Fitting a nanobody to RimM

A protein surface that mixes exposed hydrocarbon, backbone polar groups and charges of both signs poses a chemical problem: a binder gains by covering the nonpolar parts, but must compensate the polar groups it strips of water. Here the surface belongs to ribosome maturation factor RimM from Rhodococcus jostii, and the binder is a nanobody. Every structure and every effect on binding comes from a model that predicts the complex and rates its interface; none is measured.

Target sequence: MELVVGRVAKSHGIKGEIVVEVRTDEPEDRFAVGAVLRGHKPREQTVSTYTVEAARDHSGRLLLRLEGVSDRTAADALRGTLFVIDSAELEPSDDPDEFYDHELEGLSVRLADGTEVGTVIEVLHSAAGELLSIRRAGDQSGELLVPFVAAIVTSVSVADGVALIDPPEGLLDPDFGESADGK

Starting nanobody: AVQLQASGGGFVQPGGSLRLSCAASGFRDDVYFMNWFRQAPGKEREFVSEIESYGSETYYADSVKGRFTISRDNSKNTVYLQMNSLRAEDTATYYCAKMEEFGGIEFFFAYWGQGTQVTVSS

Predicted structure:
């Protein structure tokens, strides 16, 4: 089974660095210098490999430099690339967090810096797995569906009524998530 | 704004068939998924089926596999759910939803339509 461990969000600078949205609990292992990443664009079957030349944190984001990706044009071409692994490569996870759906409903969803995202209104079980359905703060259009996995939902406190998430860049842009057919 | 109109519900005997339709506007080149969910009184929304906007990739809940078929007519911007061999437990309000992909394949925005009632009664 294919698992996404990261996504190229955008280029950074002019020397070919890319900003990676992390989707794994072990980014230091998955994106270590010398690691060989498998990646493809959404909906594309061709898988390419990329070797990590450098990795650093910048403002809570992972920045990578990949062999052969040395200027902004090459980095821009990678936007939207999904870095993937076979699920057979996973180490066993010790995840004792079990929550009933009703305990999750009503939680205030926030970023780590305290920025409000919205409120959990339901837990959905879909083809994409278990998803938190979130009514966004101040926005009536569309529900945000967030995978209920440790890499994305980083903290849950039923006692405080809060769940923290680490979402892709741009989630809170005022125009994002509106009726996107019209842009 | 996106508008989704589900239709085609009705009353049917067990073993019968119905075809639901969901007309949606606002298609674009971005990847998205059209979904059917259903909700019986007092229950949470339950996934039924999903079809990808550009391909023939389809997914079904185990409870409906082999009985329901999702399909799409791009010329009419309409998604269908053909429901065969209907059972009493299929009784529910059926909702269509447009789920736009965000952040790769793991995040979505969902836009819900009005539901259409399906009642399977002996």
């Amino acid at each position: 089974m294919e698992l996404v461990v990261g996504r190229v969000a955008k280029s950074h600078g002019i020397k070919g660095e890319i900003v990676v949205e992390v989707r794994t609990d072990e980014p230091e292992d998955r994106f270590a210098v010398g690691a060989v990443l498998r990646g493809h664009k959404p909906r594309e079957q061709t898988v390419s490999t990329y070797t990590v030349e450098a990795a650093r944190d910048h403002s809570g984001r992972l920045l990578l430099r990949l062999e052969g990706v040395s200027d902004r044009t090459a980095a821009d071409a990678l936007r939207g690339t999904l870095f993937v692994i076979d699920s057979a490569e996973l180490e066993p996870s010790d995840d004792p967090d079990e929550f009933y759906d009703h305990e999750l409903e009503g939680l205030s969803v926030r970023l780590a810096d305290g920025t409000e995202v919205g409120t959990v209104i339901e837990v959905l079980h879909s083809a994409a797995g278990e998803l938190l359905s979130i009514r966004r703060a101040g926005d009536q259009s569309g529900e945000l569906l967030v995978p209920f996995v440790a890499a994305i939902v980083t903290s849950v406190s039923v006692a405080d009524g809060v769940a923290l998430i680490d979402p892709p860049e741009g989630l809170l842009d005022p125009d994002f998530g509106e009726s996107a057919d019209g842009k | 704004a996106v508008q989704l109109q589900a239709s085609g519900g009705g009353f049917v005997q067990p073993g019968g068939s119905l075809r639901l339709s969901c007309a949606a506007s606002g298609f674009r080149d971005d990847v998205y998924f059209m979904n059917w969910f259903r909700q019986a009184p007092g229950k949470e929304r339950e996934f039924v089926s999903e079809i990808e906007s550009y391909g023939s990739e389809t997914y079904y809940a185990d409870s409906v596999k082999g009985r329901f078929t999702i399909s799409r007519d791009n010329s009419k911007n309409t998604v269908y759910l053909q429901m065969n061999s209907l059972r009493a437990e299929d009784t529910a309000t059926y909702y269509c939803a447009k789920m736009e992909e965000f952040g790769g394949i793991e995040f979505f925005f969902a836009y819900w339509g009005q539901g259409t009632q399906v009642t399977v009664s002996s």

Numbering runs sequentially along each chain, with no antibody scheme. Each trial makes substitutions in the template, meaning the best nanobody so far.

Trial 1. What does F107V, in CDR3, do to the starting design?

Prediction: It is probably disfavored by the calculation. Valine offers less nonpolar surface than phenylalanine, but neither design is placed reliably on the target, so contacts cannot explain the result. The starting design remains the template.

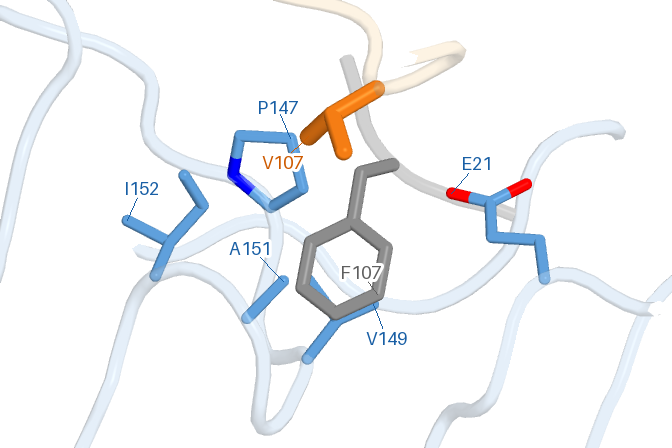
F107V near target P147, V149 and I152, with the old binder overlaid on the new pose, the old side chain gray, the new one orange and target residues blue. The close-ups each come from a single predicted structure, whose polar contacts are dashed; the text goes by what most predictions agree on, which may be fewer bonds.

Trial 2. How does F109I, further along CDR3, fare?

Prediction: The calculation favors it. The nanobody now takes a definite position, with I109 against target G142, L144 and F176. Isoleucine keeps the position hydrophobic, and its compact, branched shape may fit there better than a ring. F109I joins the template.

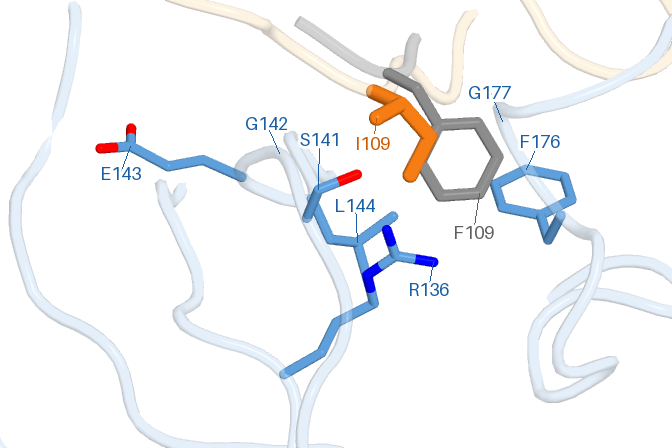
F109I among target G142, E143, L144 and F176.

Trial 3. What follows from R28T/E106G, which removes charges from CDR1 and CDR3?

Prediction: This pair is favored. Binder position 28 has no lasting target contact before or after. Binder E106 only grazes target P147, and G106 lies just as lightly against target L131, L145 and P147. The pose shifts, and binder I105 gains packing on target I152. Glycine may help by taking a charge away from nonpolar surface or by letting the loop bend, though neither substitution is tested alone. Both are carried forward.

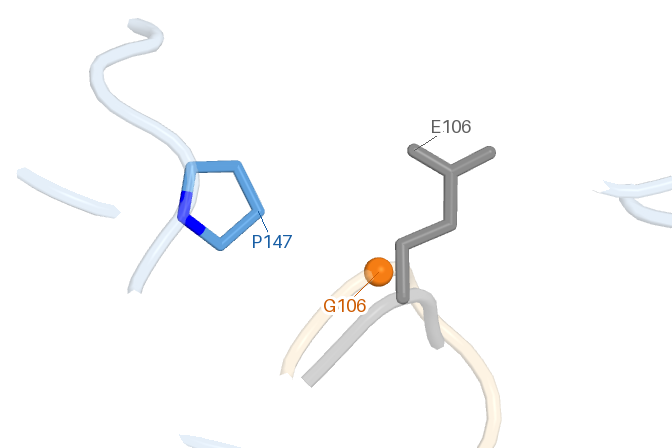
E106G beside target P147, with the old binder overlaid on the new pose.

Trial 4. What is the effect of M99Y/F108R in CDR3?

Prediction: It is strongly disfavored. In the template, M99 and F108 both rest on target L145, and F108 also makes a backbone-to-backbone hydrogen bond with it. The variant has no reliable pose. A bulky phenol and a charged arginine plausibly make poor neighbors for this leucine, but their effects cannot be separated. The template stands.

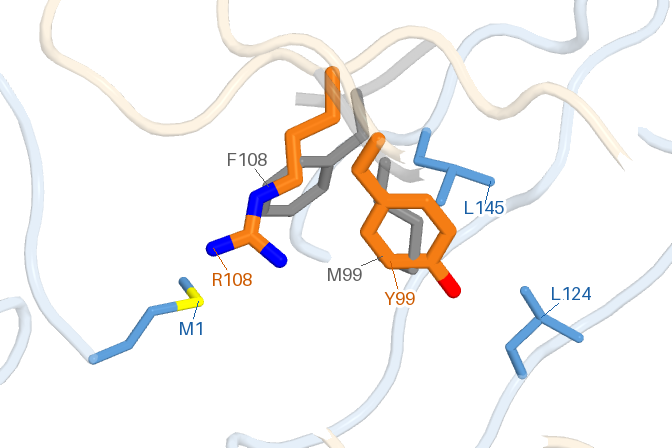
M99Y/F108R with target M1, L124 and L145, the old binder overlaid on the new pose.

Trial 5. What happens with E101L/F102I/F107V, which puts aliphatic side chains into CDR3?

Prediction: The calculation disfavors the set. Binder E101 only brushes target R7, whereas L101 packs against target V4 and makes a backbone hydrogen bond to target R23. Binder I102 keeps target L171 but loses G170. Binder F107 spans a hydrophobic patch of target V146, P147, I152, P167, P168 and L171, of which V107 reaches only V146 and P168. As the pose shifts, binder R45 also loses its salt bridge to target E143. These losses seem to outweigh the gains, and the template is kept.

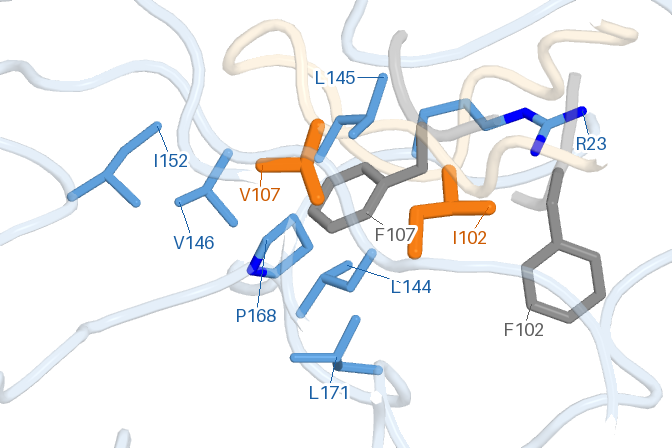
F102I/F107V near target V146, I152, P168 and L171.

Trial 6. How does Y59N/A110Y compare with the template?

Prediction: It is heavily disfavored and is dropped. Binder Y59, in CDR2, lies against target R43 and A127. Binder A110, in CDR3, pairs its backbone with target E143 and touches target L145. After substitution, the model cannot place the nanobody with confidence. Asparagine may be too short to replace the ring, or tyrosine may crowd the paired backbones.

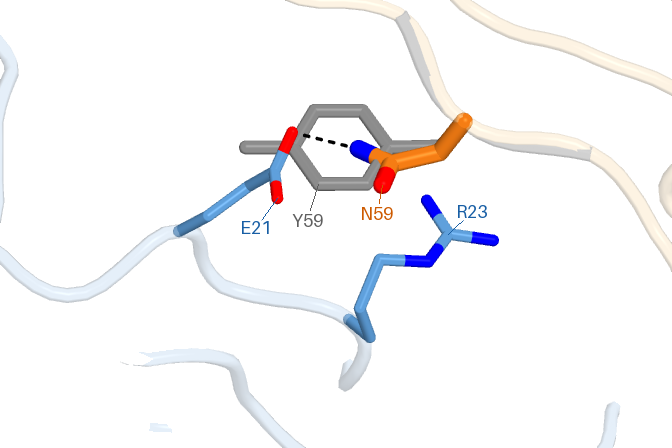
Y59N with target E21 and R23, the old binder overlaid on the new pose.

Trial 7. What comes of F107L/F108G/A110V?

Prediction: The calculation disfavors it by a wide margin. These template residues supply both the ring on the hydrophobic patch and the backbone bonds to target L145 and E143. Changing them together leaves no dependable pose, so the loss cannot be assigned to any one. The template is unchanged.

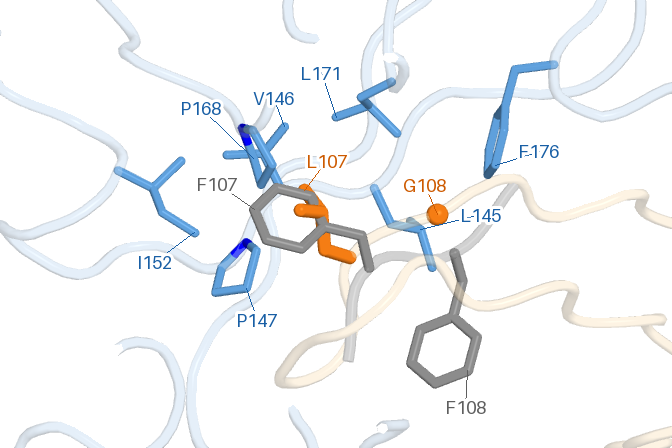
F107L/F108G near target L145, V146, P147 and I152, with the old binder overlaid on the new pose.

Trial 8. What does M99I/F108G do?

Prediction: This pair is strongly disfavored, and the template stays. Both positions leave target L145 as the nanobody adopts a different pose. Binder I99 finds no steady partner, and G108 merely skims target M1, E2 and L3. Reshaping one side chain and removing the other may leave this template too little packing to hold the backbone pairing in place.

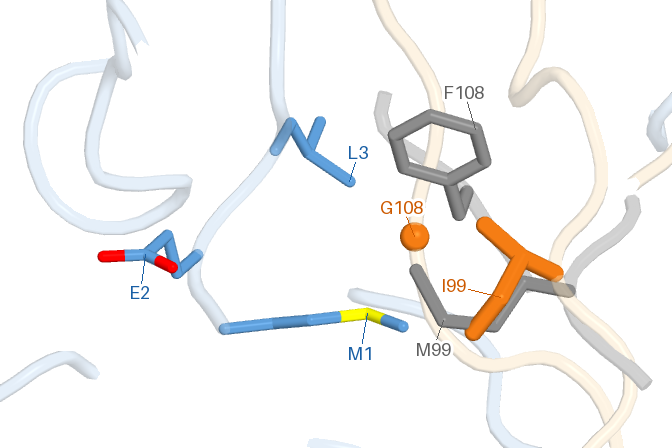
M99I/F108G with target M1, E2 and L3, the old binder overlaid on the new pose.

Trial 9. How does F33Y/I105P/F107L fare?

Prediction: It is sharply disfavored. In CDR1, the ring at position 33 moves from target P42 to R43. Binder P105 keeps the isoleucine's contacts with target R23 and P168, but trades V4 and I152 for R7. Binder L107 retains only target V146 and L171, and in the shifted pose binder R45 loses target E122 and E143. Thinner coverage of the hydrophobic patch is one plausible cause. None of the substitutions is kept.

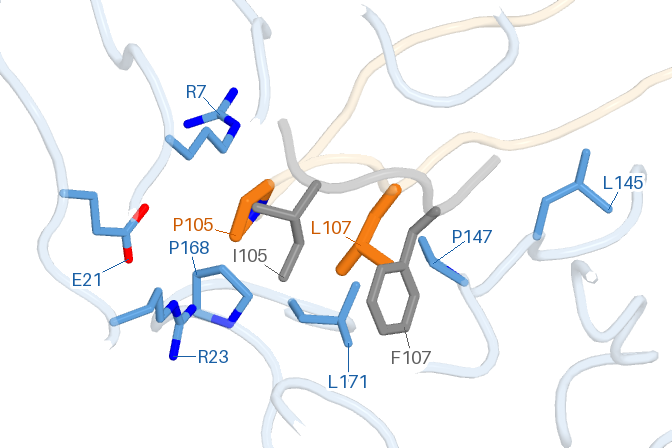
I105P/F107L among target R7, R23, P168 and L171.

Trial 10. What is the effect of F108A alone?

Prediction: The calculation strongly disfavors it. Alanine preserves the backbone hydrogen bond with target L145 but loses the packing against it. The pose shifts and binder F107 slips off target P147, while new hydrogen bonds from CDR1 to target A180 and D181 apparently fail to compensate. In this template, which is retained, the ring at 108 seems to help seat the loop.

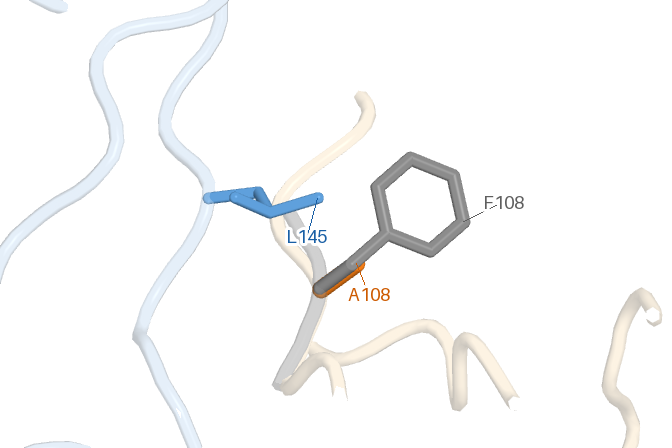
F108A beside target L145, with the old binder overlaid on the new pose.

Trial 11. What happens with M99I/F107L?

Prediction: The pair is heavily disfavored. Binder I99 still rests on target L145, but L107 holds only target V146, I152 and L171, giving up the patch's prolines. With the shift in pose, binder I105 leaves target I152 and binder R45 loses its salt bridge to target E143. The cost appears to spread beyond the substituted positions. The template stands.

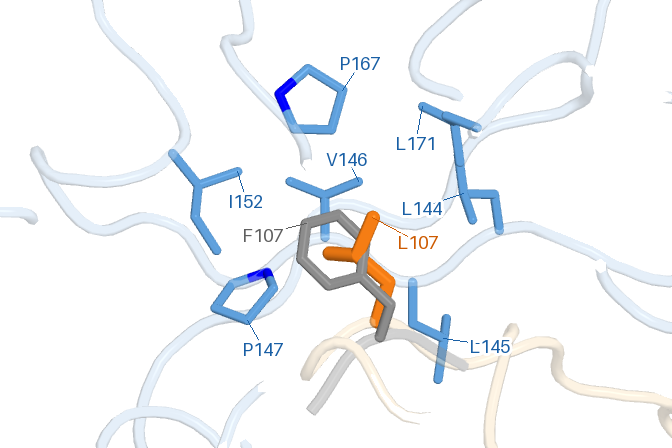
F107L near target V146, P147, I152 and L171, with the old binder overlaid on the new pose.

Trial 12. And F107L by itself?

Prediction: It is probably disfavored. Leucine keeps target V146, P147, I152 and P168 but lacks the ring's contacts with P167 and L171. The pose moves, bringing binder V31 and Y54 to target R79. The milder outcome suggests that M99I adds to the loss in trial 11. The template keeps F107.

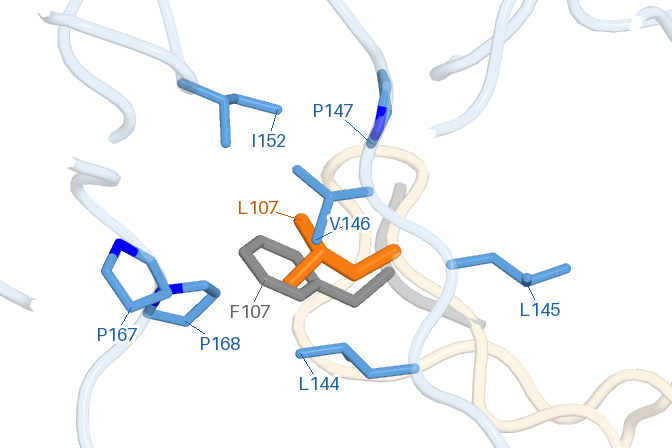
F107L among target V146, P147, I152, P167 and P168.

Trial 13. What follows from V31Y/G104L/F108G?

Prediction: The calculation favors this combination. Neither V31 nor G104 of the template has a steady partner. Now Y31, in CDR1, lies against target R7, and L104, in CDR3, reaches target M1, L3, I152, P168 and L171. Binder G108 gives up packing on target L145 but keeps the backbone bond. The pose shifts, and binder Y54 also meets target R7.

Removing the ring at 108 is costly in trial 10, so its value evidently depends on context. The new nonpolar anchor at 104 may make it dispensable, although no variant isolates that effect. All three substitutions enter the template.

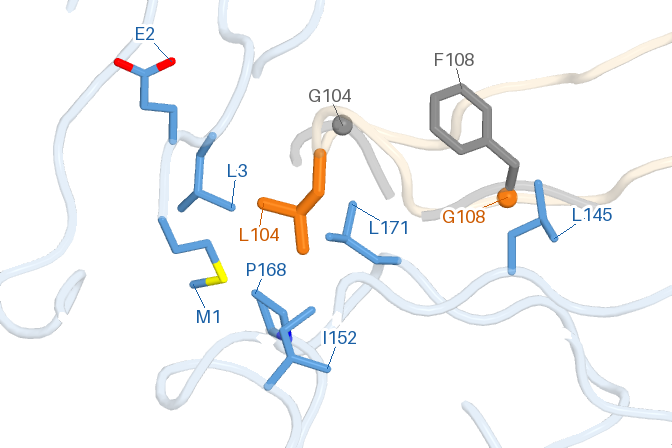
G104L/F108G with target M1, L3, L145, I152, P168 and L171, the old binder overlaid on the new pose.

Trial 14. How does I105P/F107I compare with the template?

Prediction: The calculation is about indifferent. Binder I105, which now rests on target L82, gives way to a proline that only grazes target H40, P42, R43 and P147. Binder F107 covers target V146, P147, P167, L171 and L172, whereas I107 covers P147, I152 and P168. New contacts from binder T28 and D29 to target A180 may offset the lost packing. The template is unchanged.

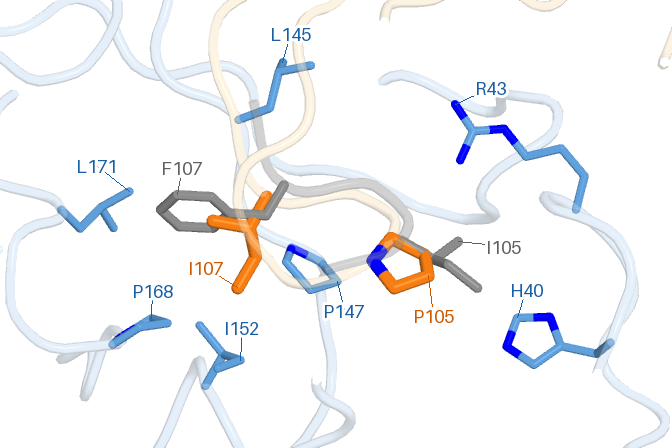
I105P/F107I among target H40, R43, P147, I152 and P168.

Trial 15. What does Y54D/I105P do?

Prediction: It is favored by the calculation. In CDR2, Y54 lies against target R7 and hydrogen-bonds to target E21; D54 instead forms a salt bridge with that arginine. Binder P105 again exchanges packing on target L82 for glancing contacts. The new charge pair is the likelier source of the gain, though Y54D is not tested alone. Both substitutions are carried forward.

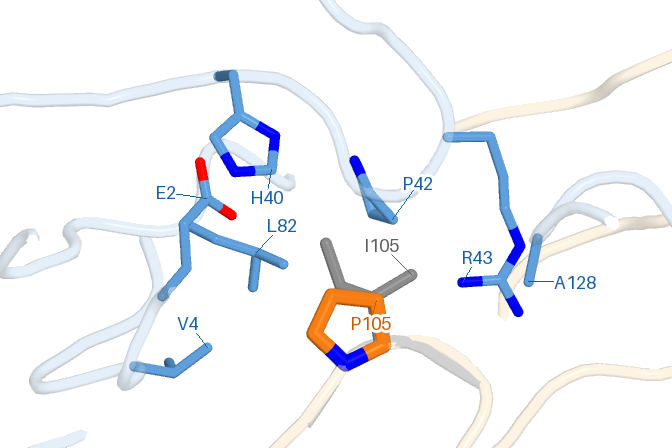
I105P near target P42, R43 and L82.

Trial 16. What is the effect of Y59D, also in CDR2?

Prediction: The calculation disfavors it. Tyrosine packs against target R43 and A127 and hydrogen-bonds to the arginine's backbone, while aspartate keeps only the A127 contact. Binder Y31 also loses target R7, and binder F33 loses target P42 and R43. Even beside an arginine, a negative charge seems no substitute for tyrosine's reach and flat surface. The template keeps Y59.

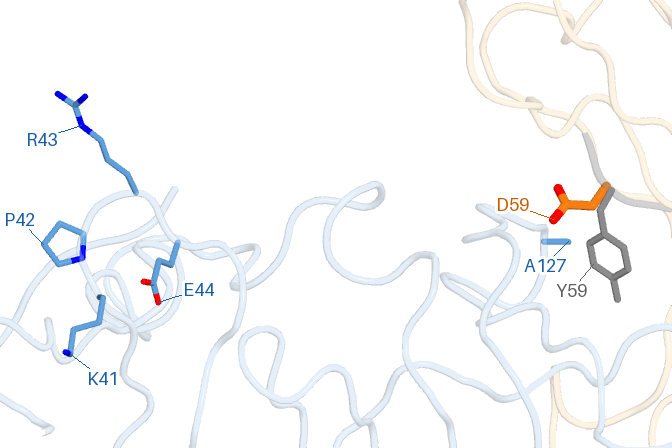
Y59D with target K41, P42, R43, E44 and A127.

The best design overall is the template from trial 15, carrying R28T/V31Y/Y54D/G104L/I105P/E106G/F108G/F109I. It is strongly favored over the start, and its interface is predicted with confidence.

Final nanobody: AVQLQASGGGFVQPGGSLRLSCAASGFTDDYYFMNWFRQAPGKEREFVSEIESDGSETYYADSVKGRFTISRDNSKNTVYLQMNSLRAEDTATYYCAKMEEFGLPGFGIAYWGQGTQVTVSS

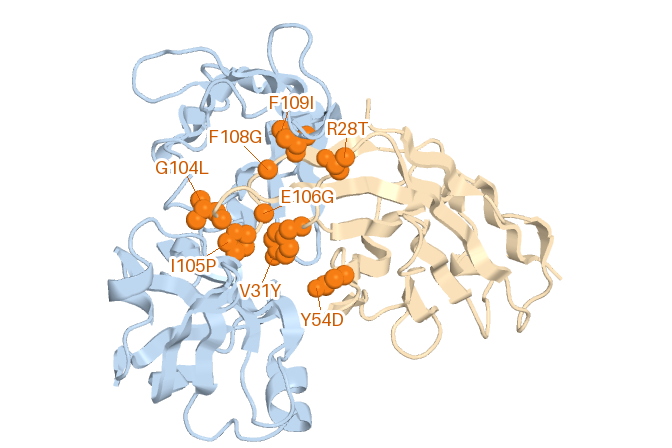
The final complex, with the target pale blue, the binder pale orange and side chains that differ from the start as orange spheres.

Against this target, the predictions favor a CDR3 that combines backbone pairing with hydrophobic packing. Binder G108 and A110 hydrogen-bond to the backbone of target L145 and E143, while binder M99 covers that leucine. Leucine at 104 and phenylalanine at 107 share the patch around target L171, and isoleucine at 109 fits against target L144 and F176.

Around this core, the favored design meets the target's basic residues with acids and aromatic rings. Binder E52, D54 and Y31 engage target R7, binder E50, E101, F33 and Y59 engage target R43, and binder E57 pairs with target K41. In the framework, F37, F47 and W112 cover target L124, S126 and A127 between them, and binder R45 pairs with target E122.

The predictions argue against short polar residues at binder position 59 and, from combined substitutions only, against replacing M99 or enlarging A110. No variant with a smaller side chain at 107 is favored, though isoleucine is tolerated alongside P105. Removing the ring at 108 is favored only together with new packing from positions 31 and 104, so it is best avoided unless the binder gains other support.